# A nanobody against a DUF2281 domain-containing protein

The target was a DUF2281 domain-containing protein from the Bacteroidota/Chlorobiota group. Its site was mostly helical, with a tryptophan and other hydrophobic side chains set among charged ones.

Target sequence: MTRAEQTRLFEDLAPLQVRMSPKDGETFAALLQRHKDEEELDAHSSERLRQLHSAYKPAKNRQELELLWQKIASGRKDVS

Starting nanobody: QVQLVESGGGLVQAGGSLRLSCAASGRGLSLYVFGWFRQAPGKEREFVAAISWSGGFPYYADSVKGRFTISRDNAKNTVYLQMNSLKPEDTAVYYCAASDAYYGVGSASTYDYWGQGTQVTVSS

Folding the sequences together gives this model.
């Protein structure tokens, strides 16, 4: 996957990290660390990232993103 | 990894305005939350404001809501704090901070990277 696509998927998923299951959270955290180290993800890891993106259905508009931000910024781990 | 340099501090009269800048350098900056903290002599470091990753959503301490505005310019990798209606109690060293954590951004312990600080002095 391109660097731009990889960056977009991480930006979409970052606010949803608090909603992830423990196992998905571990997977995301490991992929995020590789992304911060500027690694290009291999095909398997890229597919795992796409699967997370599909499963957690990132917010579709800024109003949804802002509401999520206010929750996570305060330190609340609401799953809704 | 991430380096932060604050600027724009100075002496200003009460009721005045000042704009702080935080120049960030490093890798993966679009995923970082950036925050402003301040510390007055003899007091603990206090949260002021944070701004989310590249989406740019703000979060403010109650003491500065309506007076301060945080923003980021991703093309310049710079975070700004516009401070209006300044009061003597706003006098402090202001620190820029960065974290890739996505919750609890009002806590100094959330932030891994810190600038050296810039002094803001508000005279009565």
């Amino acid at each position: 996957m391109t660097r731009a696509e990889q960056t977009r998927l991480f930006e979409d998923l970052a606010p949803l990290q608090v909603r992830m299951s423990p196992k998905d959270g571990e997977t995301f955290a490991a992929l995020l660390q590789r992304h911060k180290d500027e690694e290009e993800l291999d095909a398997h890891s890229s597919e795992r990232l796409r699967q997370l993106h599909s499963a957690y259905k990132p917010a579709k508009n800024r109003q949804e993103l802002e509401l999520l931000w206010q929750k996570i910024a305060s330190g609340r781990k609401d799953v809704s | 990894q991430v380096q932060l340099v604050e600027s724009g501090g100075g002496l200003v009269q009460a009721g005045g305005s000042l704009r702080l800048s935080c120049a960030a350098s490093g890798r993966g900056l679009s995923l970082y939350v950036f925050g402003w903290f301040r510390q007055a002599p003899g007091k603990e470091r206090e949260f002021v404001a944070a701004i989310s990753w590249s989406g740019g959503f703000p979060y403010y301490a109650d003491s500065v809501k309506g007076r301060f505005t945080i923003s980021r310019d991703n093309a310049k990798n710079t975070v700004y704090l516009q401070m209006n209606s300044l009061k003597p109690e706003d006098t402090a060293v202001y620190y820029c901070a960065a974290s890739d954590a996505y919750y609890g951004v009002g806590s100094a312990s959330t932030y891994d990277y810190w600038g050296q600080g810039t002094q803001v002095t508000v005279s009565s």

Residues are numbered sequentially along each chain, without an antibody numbering scheme. All structures were computed, and each mutation's effect was inferred from the predicted interface, not measured. Each design was built on and compared with the best so far, called the reference.

## CDR1 and CDR2 against the helices

The first design had isoleucine in place of the nanobody's Leu31 and serine in place of Phe57, and was expected to be a weaker binder. No reliable pose emerged. Leu31 had rested on the target's Phe10, Glu11 and His35, while Phe57 had covered its Arg62, Leu65, Glu66 and Trp69. Serine offers little surface to replace that ring, though either mutation could have been responsible.

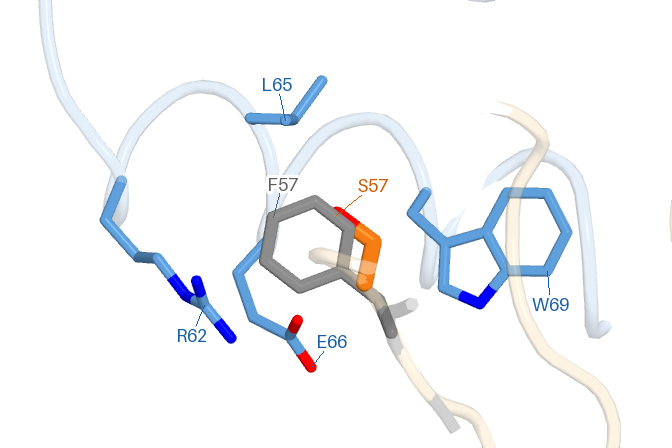
Serine in place of Phe57 near the target's Arg62, Leu65, Glu66 and Trp69, with the old side chain gray, the new one orange and target residues blue. The close-ups each come from a single predicted structure, whose polar contacts are dashed; some don't hold up in repeat predictions, and the text doesn't count them.

Tyrosine in place of Leu31, with isoleucine in place of Val33, gave a predicted loss, again without a dependable pose. Val33 had touched the target's Trp69. Both replacements were larger and may have crowded the interface.

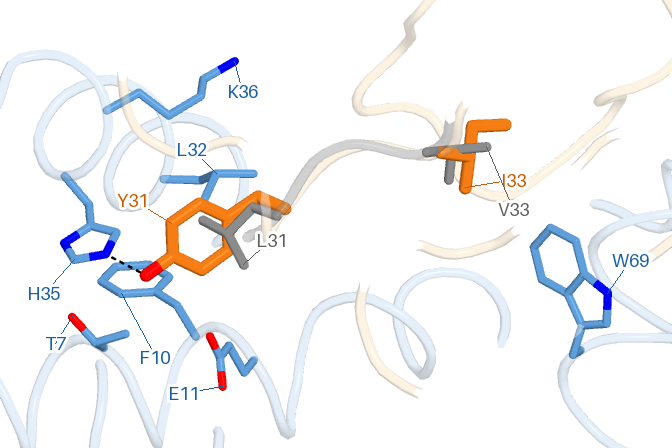
Tyrosine at 31 and isoleucine at 33, with the target's Phe10, Glu11, His35 and Trp69.

Asparagine in place of Arg27 was predicted to be tolerated, with essentially no change. It still touched the target's Glu38 but lacked arginine's salt bridge, suggesting that this charge pair contributed little. The starting nanobody remained the reference.

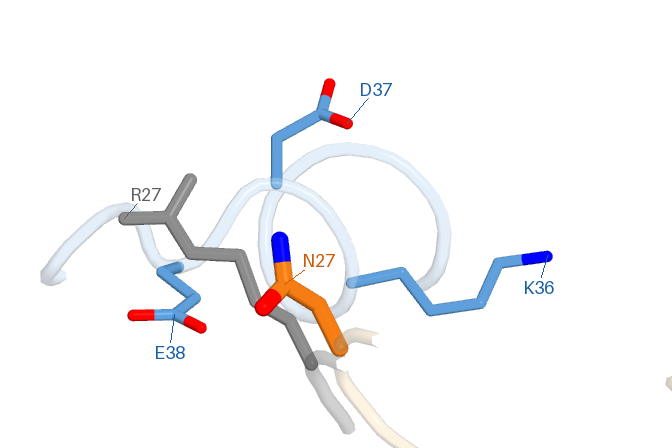
Asparagine in place of Arg27, beside the target's Lys36, Asp37 and Glu38.

## Around the target's Trp69 and Lys36

With methionine in place of Ser52 and arginine in place of Gly106, the modelled interaction became much stronger, and this design became the reference. Serine had touched the target's Trp69; the longer, nonpolar methionine also reached Leu65. Arg106 hydrogen-bonded to the backbone of the target's Ala73 and Ser74 at a helix end, where glycine had only grazed Ala73. Elsewhere, the nanobody's Asp100 gained contacts with the target's Gln17 and Leu32, while its Tyr103 and Gly104 lost contacts. Both mutations plausibly helped, but their shares could not be separated.

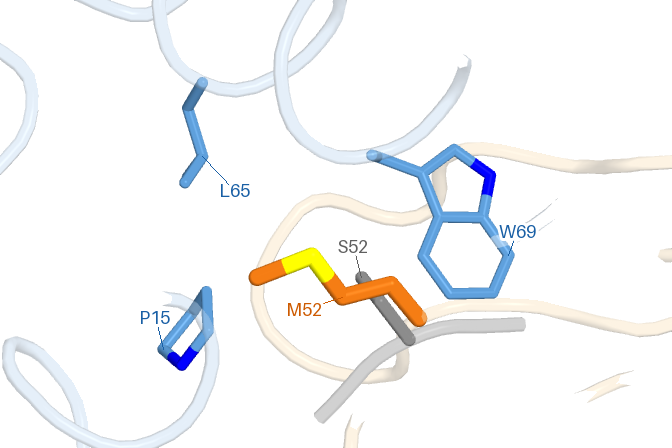
Methionine in place of Ser52, among the target's Pro15, Leu65 and Trp69.

Isoleucine in place of Phe57, on its own, was predicted to be damaging. It kept the contacts with the target's Leu65, Glu66 and Trp69, including a backbone hydrogen bond to Trp69, but missed Arg62. The nanobody's Ala50 also left Trp69, and its Tyr102 left the target's Ile72. Hydrophobicity alone was apparently insufficient without the ring's reach and flat shape.

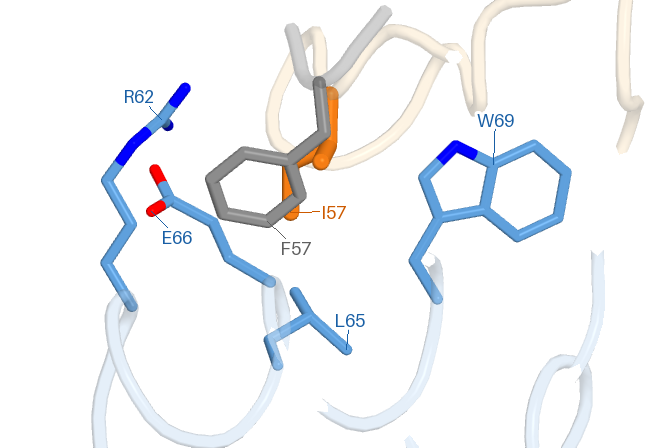
Isoleucine in place of Phe57, facing the target's Arg62, Leu65, Glu66 and Trp69.

Threonine in place of Asp100 brought a predicted gain and was carried forward. A hydrogen bond replaced the salt bridge to the target's Lys36. The backbone bond to its Gln17 survived, contact with its Leu32 lapsed, and the nanobody's Tyr103 settled against Gln17. A neutral side chain may be less costly to bury here than a carboxylate.

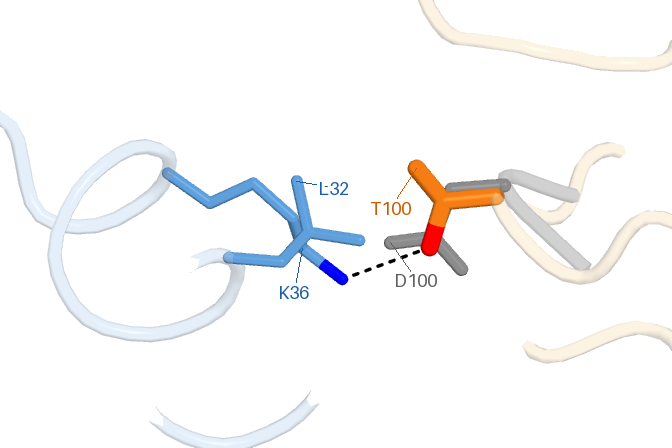
Threonine in place of Asp100, near the target's Leu32 and Lys36.

## The CDR2 stretch from 57 to 59

Arginine in place of Phe57, combined with glutamate in place of Arg106, produced a large predicted loss and no trustworthy pose. The first put a positive charge near the target's Arg62 and Leu65. The second put a negative charge by a helix end, whose backbone carbonyls generally prefer hydrogen-bond donors. Either could have been costly.

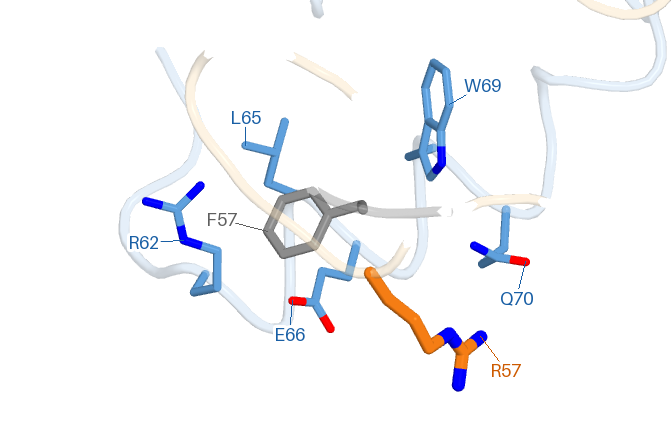
Arginine in place of Phe57, with the target's Arg62, Leu65, Glu66, Trp69 and Gln70.

A design with tyrosine in place of Phe57 and asparagine in place of Tyr102 was expected to be a much weaker binder. It could not be placed with confidence. Position 57 gained only a hydroxyl, whereas 102 gave up a ring that had lain against the target's Ala14, Pro15 and Ile72. That may have mattered more, but neither mutation was tested alone.

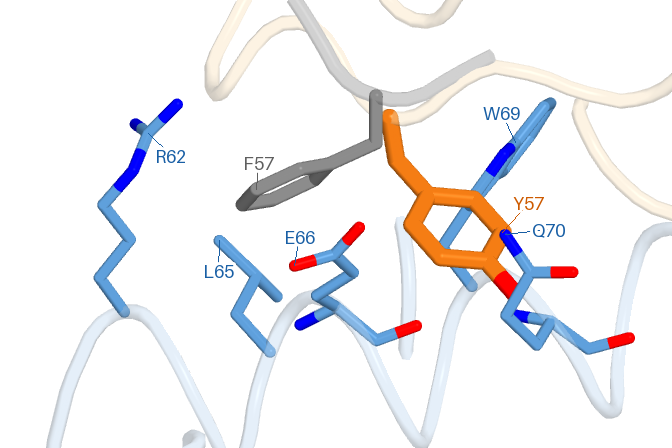
Tyrosine in place of Phe57, laid onto the reference pose near the target's Arg62, Leu65, Glu66 and Trp69.

The modelled interaction weakened sharply with leucine in place of Phe57 and asparagine in place of Pro58. Like isoleucine, leucine missed the target's Arg62, and it also lost the backbone bond to Trp69. Asn58 retained proline's backbone bonds to the target's Trp69 and Gln70, although removing proline may have loosened the loop.

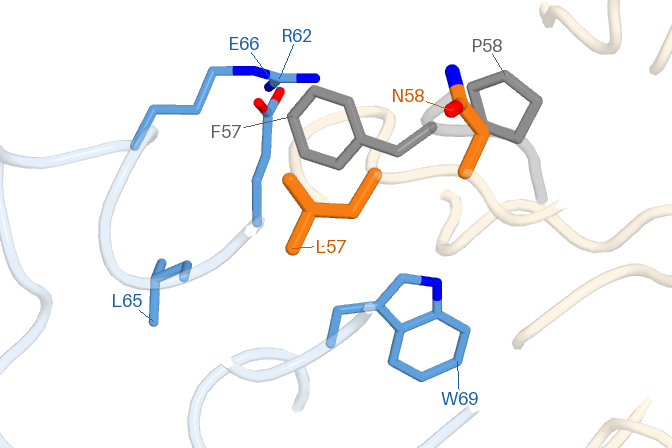
Leucine at 57 and asparagine at 58, with the target's Arg62, Leu65, Glu66 and Trp69.

Aspartate in place of Tyr59 led to a predicted loss. The shorter side chain still met the target's Trp69 and Ala73 but not Ser74. Hydrogen bonds from the nanobody's Pro58 to Gln70 and its Arg106 to Ser74 also vanished, suggesting that tyrosine had supported its neighbours.

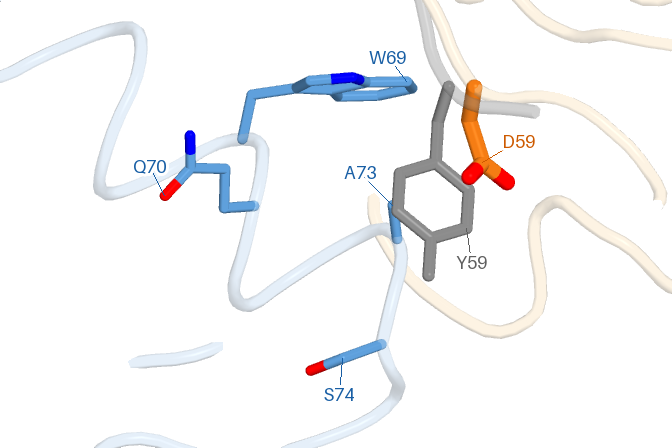
Aspartate in place of Tyr59, beside the target's Trp69, Gln70, Ala73 and Ser74.

## Across the three loops

Lysine in place of Arg27, together with aspartate in place of Leu31, was predicted to be severely damaging, and left the pose uncertain. Position 27 had already accepted losing its charge, so the likelier cause was a carboxylate where leucine had lain against the target's hydrophobic Phe10 and acidic Glu11.

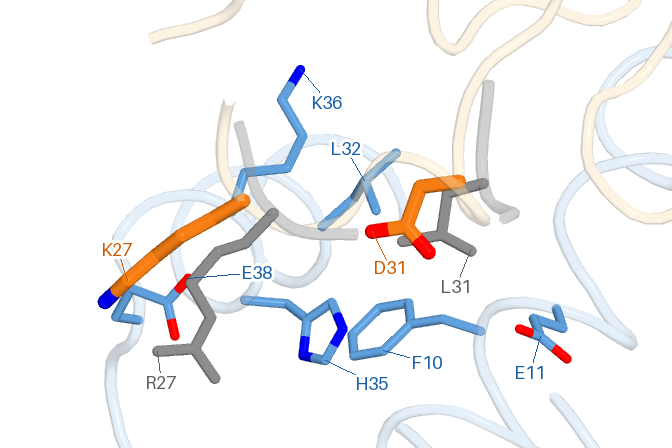
Lysine at 27 and aspartate at 31, laid onto the reference pose near the target's Phe10, Glu11 and Glu38.

Arginine in place of the nanobody's Tyr32 and leucine in place of Tyr59 gave a large predicted loss, with no convincing pose. Tyr32 had only brushed the target's Lys36, which arginine might repel. Leucine removed the ring that had spanned the target's Trp69, Ala73 and Ser74. The two effects could not be disentangled.

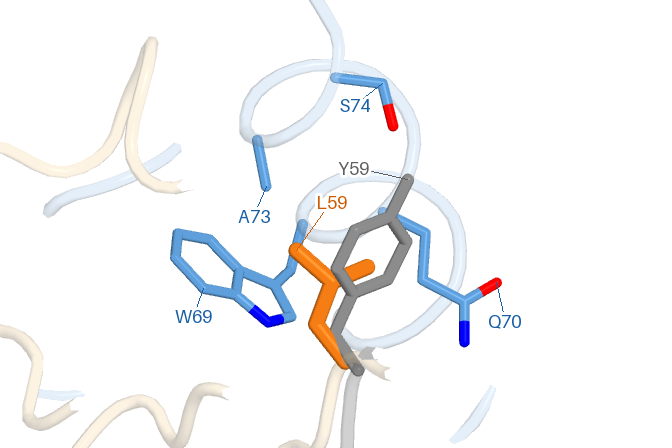
Leucine in place of Tyr59, near the target's Trp69, Gln70, Ala73 and Ser74.

With threonine in place of Pro58 and serine in place of Thr110, the nanobody was expected to be a weaker binder. Position 58 kept its backbone bonds, and neither residue at 110 made lasting contact with the target. Neighbouring Phe57, however, lost its backbone bond to the target's Trp69, perhaps because proline had held the loop in shape.

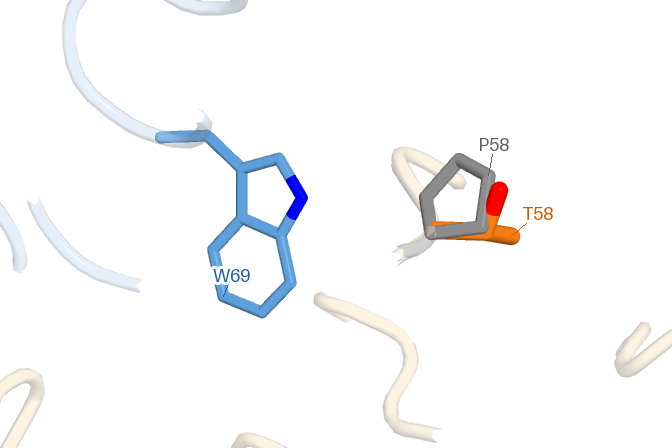
Threonine in place of Pro58, beside the target's Trp69.

Tryptophan in place of Met52, paired with serine in place of Thr100, made the modelled interaction far weaker. Tryptophan touched more of the target, adding Pro15 and Leu68 to Leu65 and Trp69. Serine kept threonine's hydrogen bonds but no longer packed against the target's Lys36, and the nanobody's Tyr103 left Gln17. Strain from the bulky ring, the missing methyl group, or both may have outweighed the added contacts.

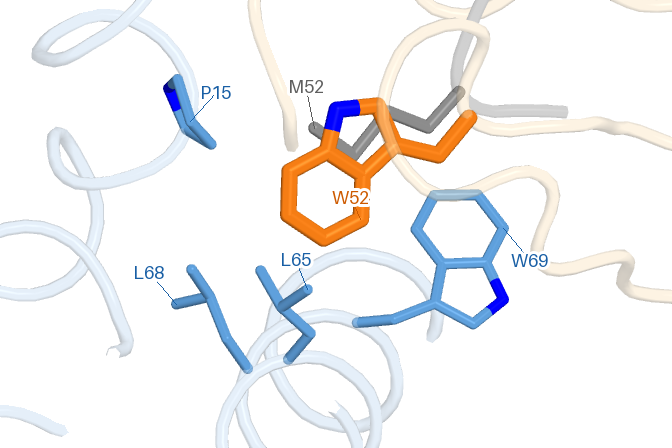
Tryptophan in place of Met52, among the target's Pro15, Leu65, Leu68 and Trp69.

Tyrosine in place of Gly28 and isoleucine in place of Val105 were together predicted to be advantageous, and this design became the reference. Where glycine had made no stable contact, tyrosine lay against the target's Arg3, His35, Lys36 and Glu38, hydrogen-bonding to the last. Isoleucine added the target's Ile72 to valine's contacts with Trp69 and Ala73. The nanobody's Gln1 also regained a bond to the target's Lys36 backbone. Both mutations extended the interface, so neither could take sole credit.

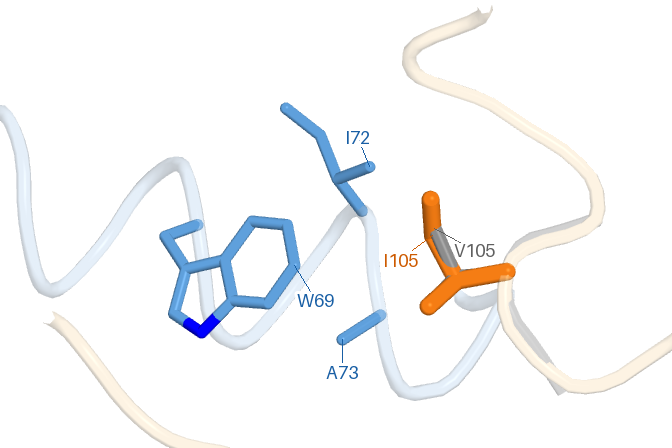
Isoleucine in place of Val105, against the target's Trp69, Ile72 and Ala73.

Asparagine in place of both Leu31 and Ile105 resulted in a large predicted loss and no reliable pose. Polar amides probably made poor substitutes for hydrocarbon against the target's Phe10 on one side and its Trp69, Ile72 and Ala73 on the other.

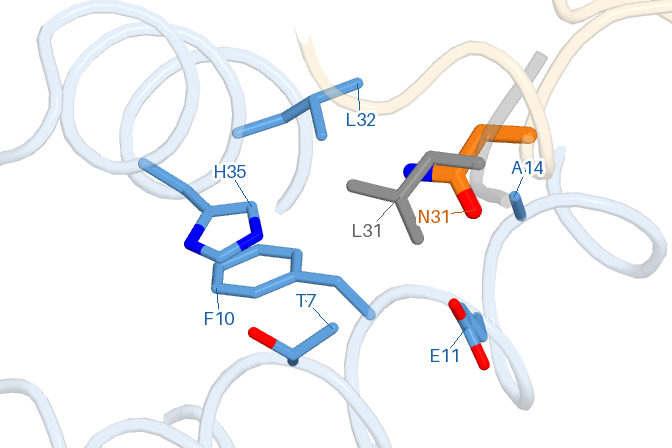
Asparagine in place of Leu31, near the target's Phe10, Glu11, Ala14 and His35.

## What the target wants from a binder

The best design carried Tyr28, Met52, Thr100, Ile105 and Arg106. Its interface was confidently modelled, and it was expected to be a much stronger binder than the starting nanobody.

Final sequence: QVQLVESGGGLVQAGGSLRLSCAASGRYLSLYVFGWFRQAPGKEREFVAAIMWSGGFPYYADSVKGRFTISRDNAKNTVYLQMNSLKPEDTAVYYCAASTAYYGIRSASTYDYWGQGTQVTVSS

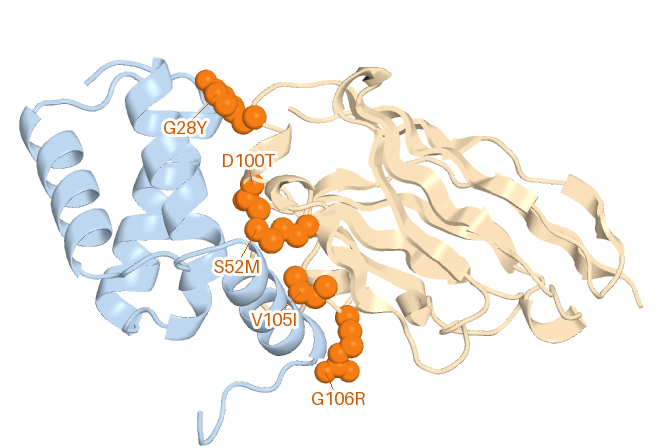
The final complex, with the target pale blue, the nanobody pale orange and the side chains that differ from the start as orange spheres.

The predictions favored a hydrophobic collar around the target's Trp69, with the nanobody supplying rings at 57 and 59, a flexible methionine at 52 and a branched isoleucine at 105. They also favored keeping Pro58, Tyr102 and Leu31, the last against the target's Phe10, although these were only changed alongside other mutations.

Around that core, the preferred design offered Tyr28 to the target's His35 to Glu38 stretch, neutral Thr100 to its Lys36, and Arg106 to the backbone of its Ala73 and Ser74. The salt bridges from nanobody positions 27 and 100 appeared dispensable. The predictions argued most directly against isoleucine at 57 and aspartate at 59 and, less certainly, against polar residues at 31 and 105 or tryptophan at 52.